Residue replacements in a nanobody against PilT

The target is the twitching motility protein PilT.

Target sequence: MVQILAGEKGVGKTKRLIAMANEASKEAKGCVVFIDDDNSRMYDLHYSVRFVDTPKFIMESPQVFKGFVCGILSQNNDIEKVYIDGLNYIMEKINNSEFTEFICQLNDISKETETDFTMIISRKQEELPSEIHPYIIS

Starting nanobody, numbered sequentially rather than by an antibody scheme: QVQLVESGGGLVQAGGSLRLSCAASGSISSIFIFGWYRQAPGKQRDFLAVIFIDGSTIYADSVKGRFTISRDNAKNTAYLQMNSLKVEDTAVYYCAAVLADFSGRSYWGQGTQVTVSS

Predicted structure:
């Protein structure tokens, strides 16, 4: 399942994502992963959450980021939930059609691997393509 | 600590070819991703290509069909074959790498100059 936390910067999405990851880590049978380009986040995460610090050059292309995520999943098939922040570089570089394709591809990965993805998108819901609105949870 | 050293840059006439190399040293972990990037004077750094440890590749549209990324896992080395070079390919070319340990550590080389003359 793919879920999107949409909204402008500064509305507490990062704190909410961290809280979701911490709650999931207490109930998960498998591994919970948190992906971000700001490693200060790991001080707020429960110790059982695996933090992955993502280099900015991975965030330059949605295809490269997708391949990076697939690589993480292939290393550990116990991963059941992935929480993603730090997509700003990708969002600034792609149009709505490319963004919709990125979300669809991630949804395909989610189904194939039985992995839930929750990600922050720093845009208002009305600024996002209607095709991805079913994935938005706030 | 991993060090990346690019080589193979230089001056070439338009329509020519160059092969860049990126040798990784100092790592006990395999390199998960090698990437090639370039930066022309006064411009942002451009993504060119990546190659994953399984040999799968992703290319920027601007170089697809002209550039080929490859790797030799035994030597911890990546290559960028650049064909049909154009004056606009003139830039400093950088290698980047991510280790297979997913520690979040990434590495950049110092860059190698490629100059394409008309």
């Amino acid at each position: 399942m793919v879920q999107i936390l949409a909204g402008e910067k500064g509305v507490g999405k990062t704190k909410r994502l961290i809280a979701m990851a911490n709650e999931a880590s207490k109930e998960a049978k498998g591994c919970v992963v948190f992906i971000d380009d700001d490693n200060s986040r790991m001080y707020d995460l429960h110790y059982s959450v695996r933090f992955v610090d993502t280099p900015k050059f991975i965030m330059e292309s949605p295809q490269v980021f997708k391949g990076f995520v697939c690589g993480i999943l292939s290393q550990n098939n116990d991963i059941e939930k992935v929480y993603i922040d730090g997509l700003n570089y990708i969002m600034e570089k792609i149009n709505n059609s490319e963004f919709t394709e990125f979300i669809c591809q991630l949804n395909d990965i989610s189904k194939e691997t039985e992995t839930d993805f929750t990600m922050i998108i720093s845009r208002k819901q009305e600024e996002l393509p209607s095709e991805i609105h079913p994935y938005i949870i706030s | 600590q991993v060090q990346l050293v690019e080589s193979g840059g230089g001056l070439v006439q338009a329509g020519g070819s160059l092969r860049l190399s990126c040798a990784a040293s100092g790592s006990i972990s395999s390199i998960f991703i090698f990437g090639w990037y370039r930066q022309a004077p006064g411009k942002q750094r451009d993504f060119l290509a990546v190659i994953f440890i399984d040999g799968s590749t992703i290319y920027a549209d601007s170089v697809k069909g002209r550039f080929t990324i490859s790797r030799d896992n035994a030597k911890n080395t990546a290559y960028l074959q650049m064909n049909s070079l154009k004056v606009e390919d003139t830039a400093v070319y950088y290698c980047a790498a991510v280790l297979a340990d997913f520690s979040g550590r990434s590495y950049w080389g110092q860059g190698t100059q490629v100059t394409v003359s008309s």

All structures and binding outcomes here are computed predictions, not measurements from an assay.

1. Would the Phe52→Asn variant be a stronger or a weaker candidate for binding the target? Weaker, the prediction suggests. In the starting design, the binder's Phe52 in CDR2 lies against Gly67 on a target helix. With asparagine there, the binder cannot be placed reliably. Glycine leaves a flat patch of helix exposed, which a broad ring probably covers better than a small polar amide. The starting design remains the incumbent, the best design so far.

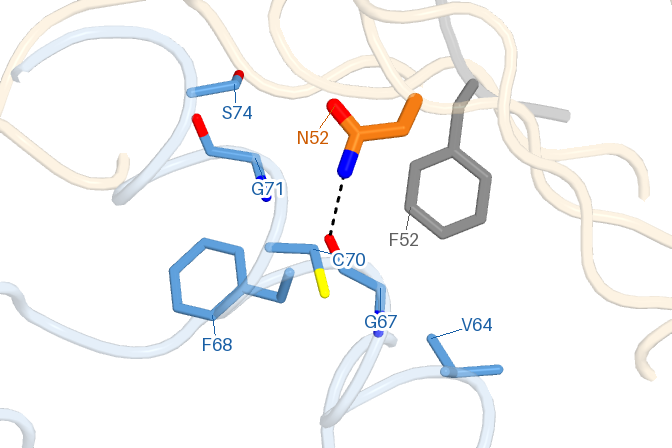
Phe52→Asn near target Val64, Gly67, Phe68 and Gly71, with the old side chain in gray, the new one in orange and target residues in blue. Dashes in these pictures mark polar contacts in a single prediction; the text counts only contacts that most of the models share.

2. Does Phe52→Thr hurt the nanobody's binding? Yes, it hurts predicted binding badly. The ring that covered target Gly67 is gone, and again no dependable arrangement of the complex emerges. Threonine is short and branches close to the backbone, so it may be unable to reach the helix. The incumbent keeps Phe52.

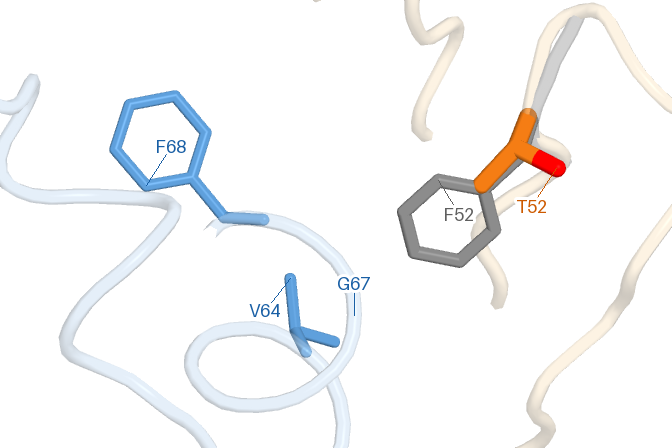
Phe52→Thr, laid onto the earlier design's pose, with target Val64, Gly67 and Phe68.

3. What's the likely effect of Ile58→Ser? Likely a loss in predicted binding. The binder's Ile58, also in CDR2, rests against target Gln63 and Val64. The serine variant's position is too uncertain for its contacts to be read, but a side chain this short plausibly leaves that part of the helix uncovered. The replacement is dropped.

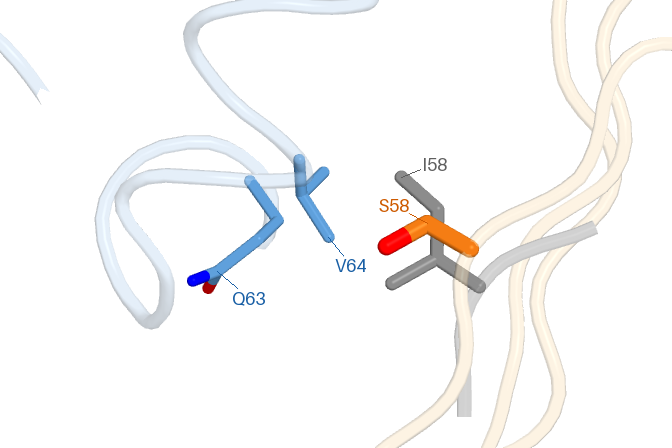
Ile58→Ser beside target Gln63 and Val64.

4. Would Ile33→Asn make a stronger or a weaker candidate? A much weaker one, as modelled, so Ile33 stays. This CDR1 residue only grazes the target's Ile58 and Phe68, yet the asparagine variant has no trustworthy placement. Such light contact does not explain so large a loss. The isoleucine may support the loop's shape, or an amide may be unwelcome in these hydrophobic surroundings.

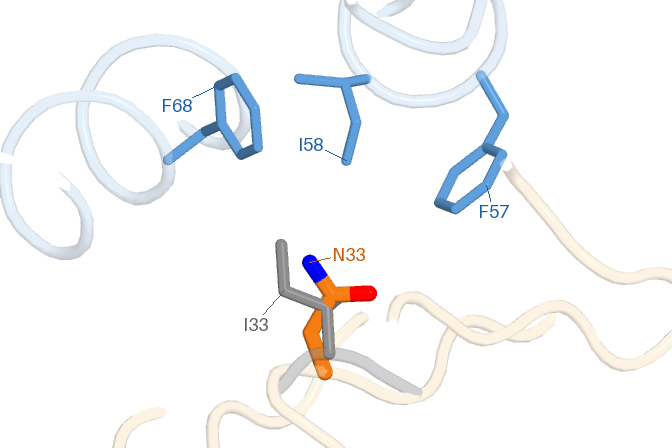
Ile33→Asn, superimposed on the earlier design's pose, with target Phe57, Ile58 and Phe68.

5. Does Phe32→Ile hurt binding? No, it is predicted to help. Isoleucine at this CDR1 position touches target Phe68 and Gly71, just as phenylalanine did. Nearby, binder Ser30 now meets target Gln75 and hydrogen-bonds to it, and binder Ile33 settles against Phe68, although binder Phe102 loses its contact with Gln75. The smaller hydrophobic side chain may let CDR1 sit closer to the helix. This variant becomes the incumbent.

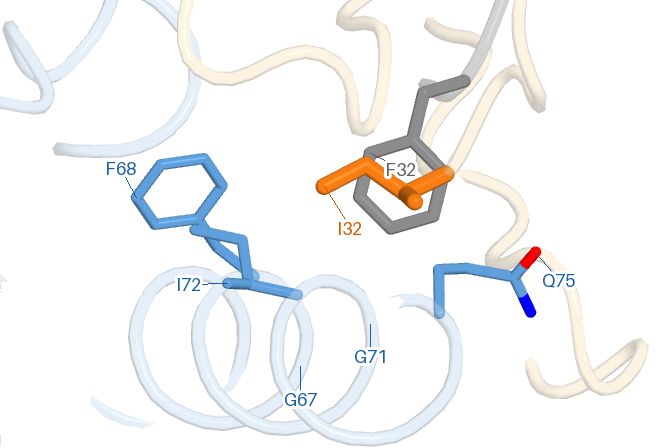
Phe32→Ile with target Gly67, Phe68, Gly71, Ile72 and Gln75.

6. What's the likely effect of Ser30→Asn together with Ser106→Trp? A loss in computed binding. In CDR1, Asn30 keeps the hydrogen bond to target Gln75 but not serine's close fit against it. In CDR3, Ser106 touched target Pro55 and Phe57, whereas Trp106 meets the target's Pro55, Ile58 and Phe68 and hydrogen-bonds to the Asp53 backbone. Binder Val98 loses target Pro55 and Phe57, and binder Ile32 trades Phe68 for Ile72. The indole may be displacing useful contacts in this arrangement, but neither replacement can be blamed alone. The incumbent stands.

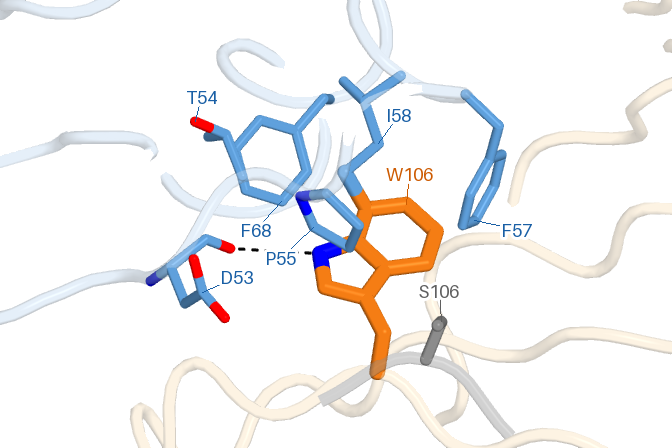
Ser106→Trp with target Asp53, Pro55, Phe57, Ile58 and Phe68.

7. Would a variant with Gly104→Val and Ser106→Trp be a stronger or a weaker candidate? Stronger, by the prediction. In CDR3, Gly104 only skimmed target Asp53 and Pro55, while valine reaches a hydrophobic cluster of target Val52, Phe68 and Ile72. Trp106 keeps serine's partners, Pro55 and Phe57, and adds Asp53. Binder Ile32 gains target Gln75, as binder Val98, Ala100 and Phe102 ease away from Pro55, Gln75 and Arg50, respectively. Burying more nonpolar surface probably outweighs those losses. The credit belongs to the pair, and both enter the incumbent.

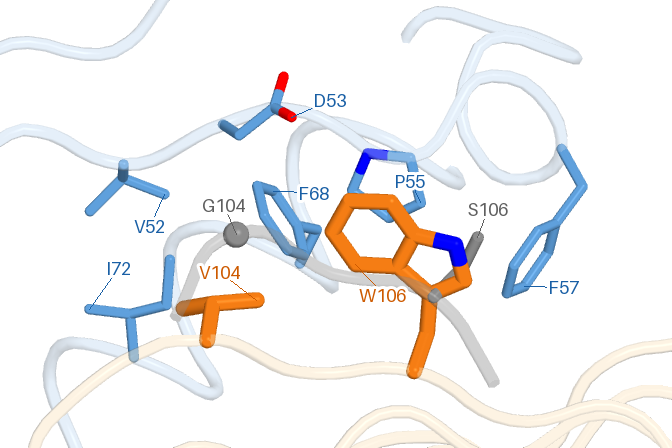
Gly104→Val and Ser106→Trp with target Val52, Asp53, Pro55, Phe57, Phe68 and Ile72.

8. Does Phe102→Glu hurt binding? No, it improves modelled binding, and Glu102 is carried forward. At this CDR3 position, both the old and the new side chain make only glancing contact with target Arg50, so direct contacts do not account for the gain. A carboxylate may benefit from the arginine's positive charge at a distance, and it should tolerate water better than a poorly buried ring.

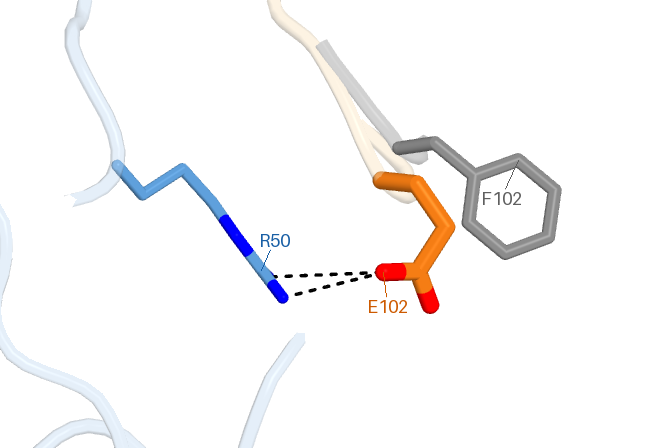
Phe102→Glu near target Arg50.

9. What's the likely effect of Ser30→Glu combined with Val104→Asp? A large loss in predicted binding. The incumbent's Ser30 hydrogen-bonds to target Gln75, and its Val104 sits among target Val52, Phe68 and Ile72. The variant yields no reliable picture of the complex. Burying aspartate in that hydrophobic cluster would be costly, and glutamate may not fit where serine did, but this step cannot separate the two effects. Neither replacement is kept.

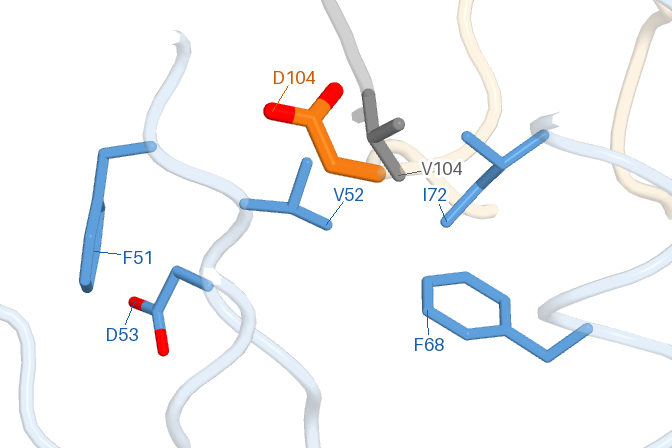
Val104→Asp with target Phe51, Val52, Asp53, Phe68 and Ile72.

10. Would the Phe52→Leu variant bind more strongly or more weakly? More weakly, it seems from the model. The incumbent's Phe52 now spans target Val64 and Gly67, while leucine touches only Gly67. Hydrophobicity alone appears insufficient here, perhaps because a branched side chain cannot cover the helix as a flat ring does. Phe52 stays.

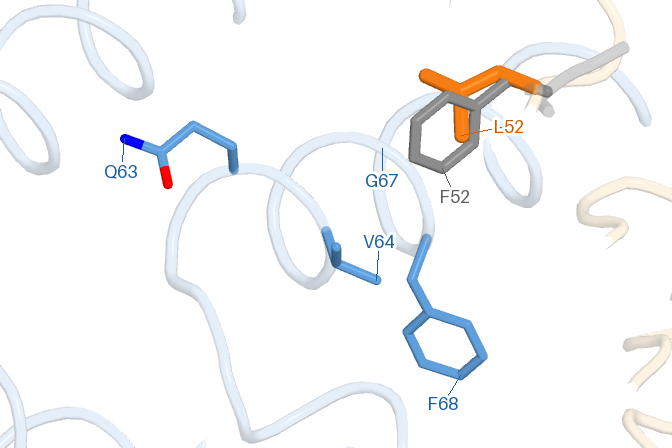
Phe52→Leu beside target Gln63, Val64, Gly67 and Phe68.

11. Do Ile32→Trp and Trp106→Tyr together hurt binding? Yes, the predicted damage is large. Binder Ile32 touched target Gly71 and Gln75, whereas Trp32 lies on Phe68, Gly71 and Ile72. Binder Tyr106 retains target Pro55 and Phe57 but misses Asp53. Binder Ser30 also loses its hold on Gln75, hydrogen bond included, and Val104 loses Ile72. Bulk at position 32 may push CDR1 away while the smaller ring at 106 covers less, though their shares are unknown. The incumbent is unchanged.

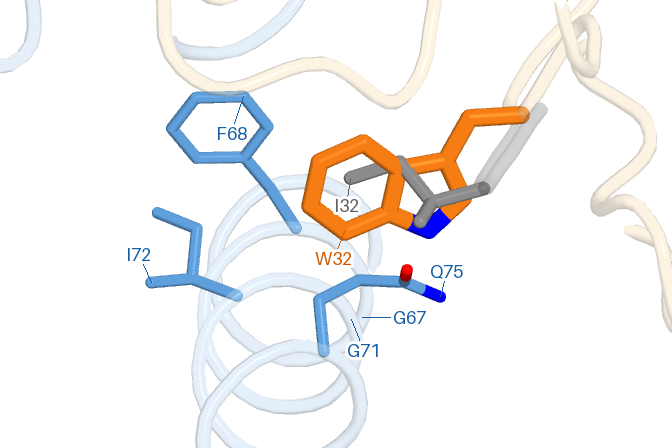
Ile32→Trp with target Gly67, Phe68, Gly71, Ile72 and Gln75.

12. What's the likely effect of Ile58→Glu in the binder? Likely no real change in predicted binding. Glutamate lies against target Gln63 and Val64, as isoleucine does. Its methylene groups can presumably supply the contact while its charge stays in water. Considered alongside the serine in step 3, this suggests that reach matters more here than strict hydrophobicity. The incumbent retains Ile58.

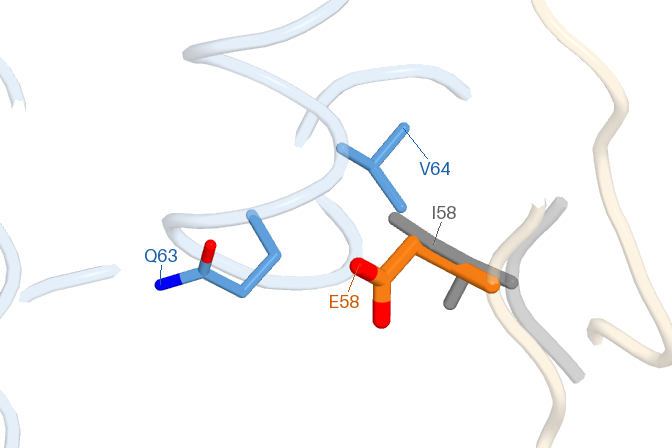
Ile58→Glu beside target Gln63 and Val64.

13. Would Trp106→Ala give a stronger or a weaker candidate? A far weaker one, as computed. The binder's tryptophan stretches across target Asp53, Pro55 and Phe57, while alanine reaches only Pro55. Made alone, this replacement shows that Trp106 matters in the incumbent, probably because its broad indole shields a surface that a methyl group leaves open. The tryptophan is kept.

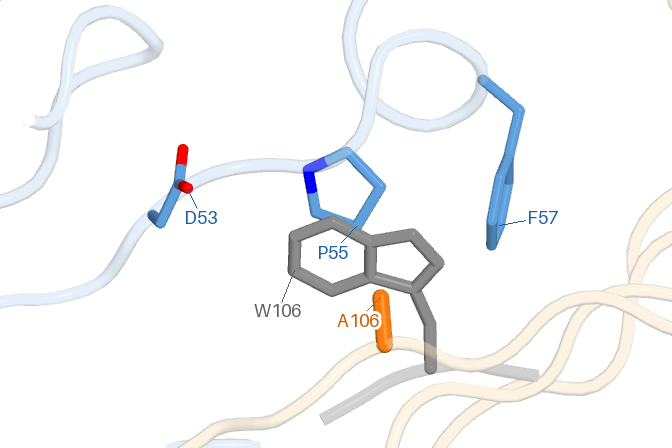
Trp106→Ala with target Asp53, Pro55 and Phe57.

14. Does Glu102→Trp hurt binding? Yes, predicted binding falls sharply. Where glutamate merely brushed target Arg50, tryptophan presses against the target's Cys31, Arg50, Asn76 and Ile79. Meanwhile, binder Ile32 exchanges target Gln75 for Phe68, and binder Val104 loses Ile72. The added contacts may come at the price of shifting the main interface and removing a favorable charge. The incumbent keeps Glu102.

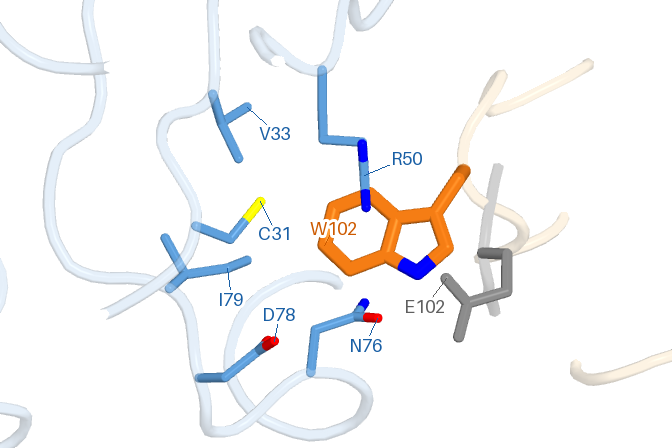
Glu102→Trp with target Cys31, Val33, Arg50, Asn76, Asp78 and Ile79.

15. What's the likely effect of Trp106→Val? A steep drop in expected binding. Valine still touches target Pro55 and Phe57 but falls short of Asp53. In addition, the binder's framework Tyr37 loses its hydrogen bond to the Phe57 backbone, and binder Ser30 fits less closely against target Gln75. A small hydrophobic group apparently cannot seat the binder as the indole does, and the incumbent stands.

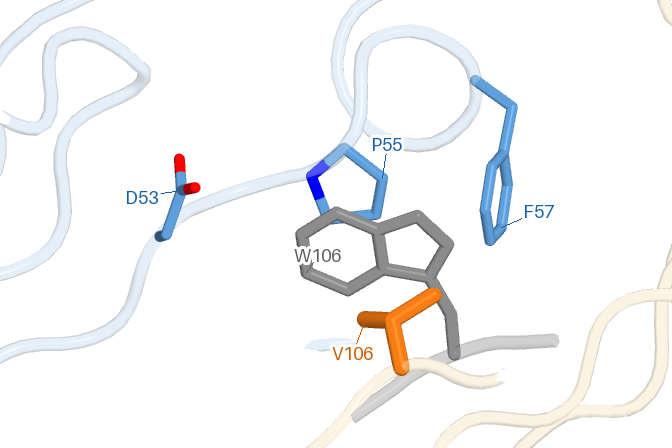
Trp106→Val with target Asp53, Pro55 and Phe57.

16. Would Glu102→Arg with Trp106→Val make a stronger or a weaker candidate? Much weaker, according to the prediction. Binder Arg102 puts a positive charge close to target Arg50, where glutamate offered a negative one. Val106 again lacks the contact with target Asp53, and binder Ser30 loosens against Gln75. Repulsion is plausible, but Val106 alone already brings a large loss, so the arginine's own cost is unknown. Both replacements are discarded.

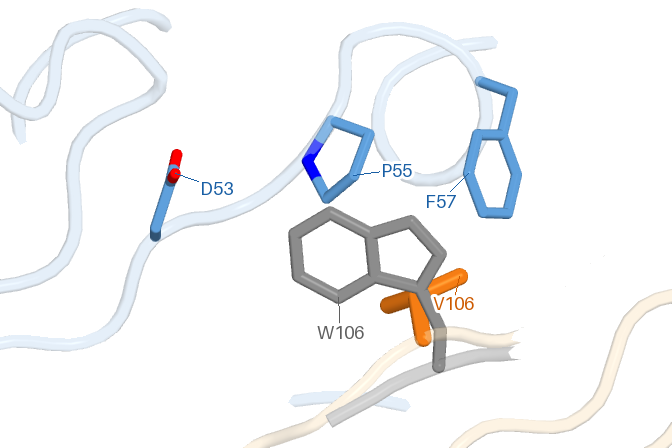
Trp106→Val beside target Asp53, Pro55 and Phe57.

17. Does Phe52→Tyr hurt binding? Yes, and severely in the model. Tyrosine stays on target Gly67 and adds a hydrogen bond to the Gln63 backbone, but it gives up phenylalanine's contact with Val64. Binder Ser30 also sits less snugly on target Gln75. Accommodating the hydroxyl may pull the ring out of position, although these modest changes do not fully explain the size of the loss. Phe52 remains.

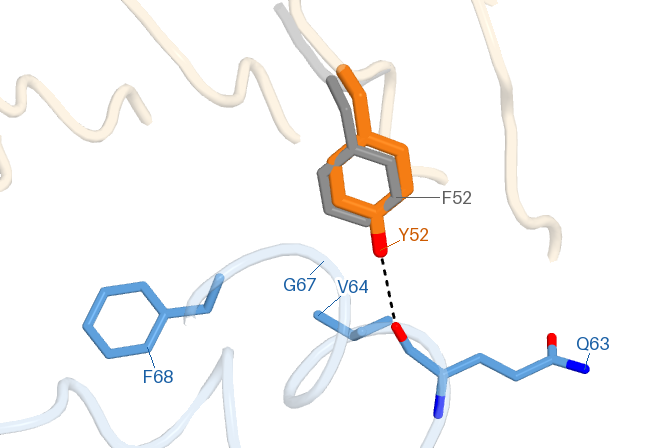
Phe52→Tyr with target Gln63, Val64, Gly67 and Phe68.

18. What's the likely effect of Ile58→Tyr plus Trp106→Met? A large fall in predicted binding. Binder Tyr58 keeps target Gln63 and Val64 and adds Ser61, while Met106 holds Pro55 and Phe57 but loses Asp53. Target Phe57 gains contact with binder Val50 and loses it with framework Trp108. Earlier steps make removal of Trp106 the likelier cause, but the tyrosine is not tested alone. Neither replacement is adopted.

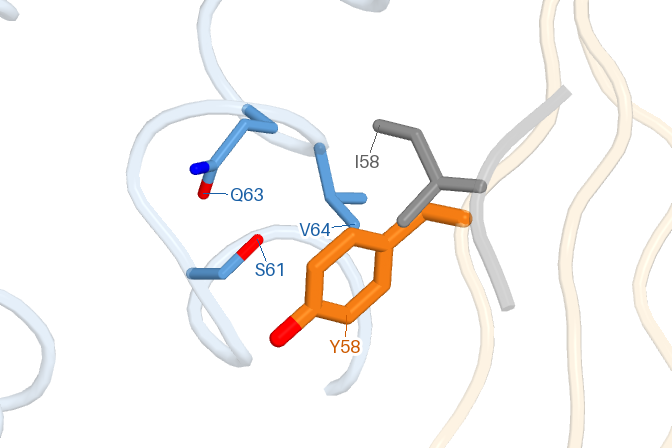
Ile58→Tyr beside target Ser61, Gln63 and Val64.

The best design overall is the incumbent from step 8, which carries Phe32→Ile, Phe102→Glu, Gly104→Val and Ser106→Trp. It is predicted to bind far better than the starting nanobody, and its interface is modelled with confidence.

Final sequence: QVQLVESGGGLVQAGGSLRLSCAASGSISSIIIFGWYRQAPGKQRDFLAVIFIDGSTIYADSVKGRFTISRDNAKNTAYLQMNSLKVEDTAVYYCAAVLADESVRWYWGQGTQVTVSS

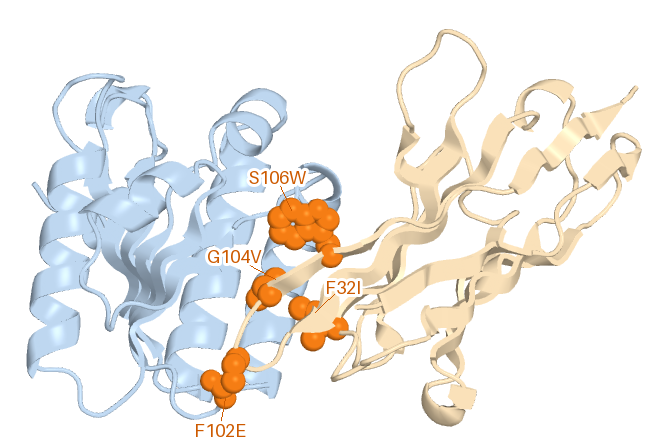
The whole final complex, with the target in pale blue, the binder in pale orange and the side chains that differ from the start as orange spheres.

What does PilT want from a binder? The predictions favor closely fitted nonpolar cover for the target's Pro55 and Phe57 and for its helical face from Gln63 to Gln75. In CDR3, they favor a broad tryptophan at 106, lying across target Asp53, Pro55 and Phe57, paired with a compact hydrophobic valine at 104 against Val52, Phe68 and Ile72. The binder's Tyr37, Ala96, Val98 and Trp108 also surround target Phe57, though no step varies them.

Along the helix, the predictions prefer phenylalanine at binder position 52 to every alternative tried, and they favor isoleucine at 32 and 33, with the small Ser30 hydrogen-bonding to target Gln75. Binder position 58 accepts isoleucine or glutamate, both long enough to reach Gln63 and Val64. At binder position 102, near target Arg50, glutamate does better than either aromatic tried.

The predictions argue against shrinking Trp106, putting short polar side chains at binder positions 33, 52 or 58, adding a hydroxyl to Phe52, or placing tryptophan at 102. Tryptophan at 32, acidic residues at 30 and 104, and arginine at 102 are also suspect, though each appears only in a paired replacement. An extra contact or hydrogen bond does not by itself improve predicted binding, particularly when existing contacts are lost along with it.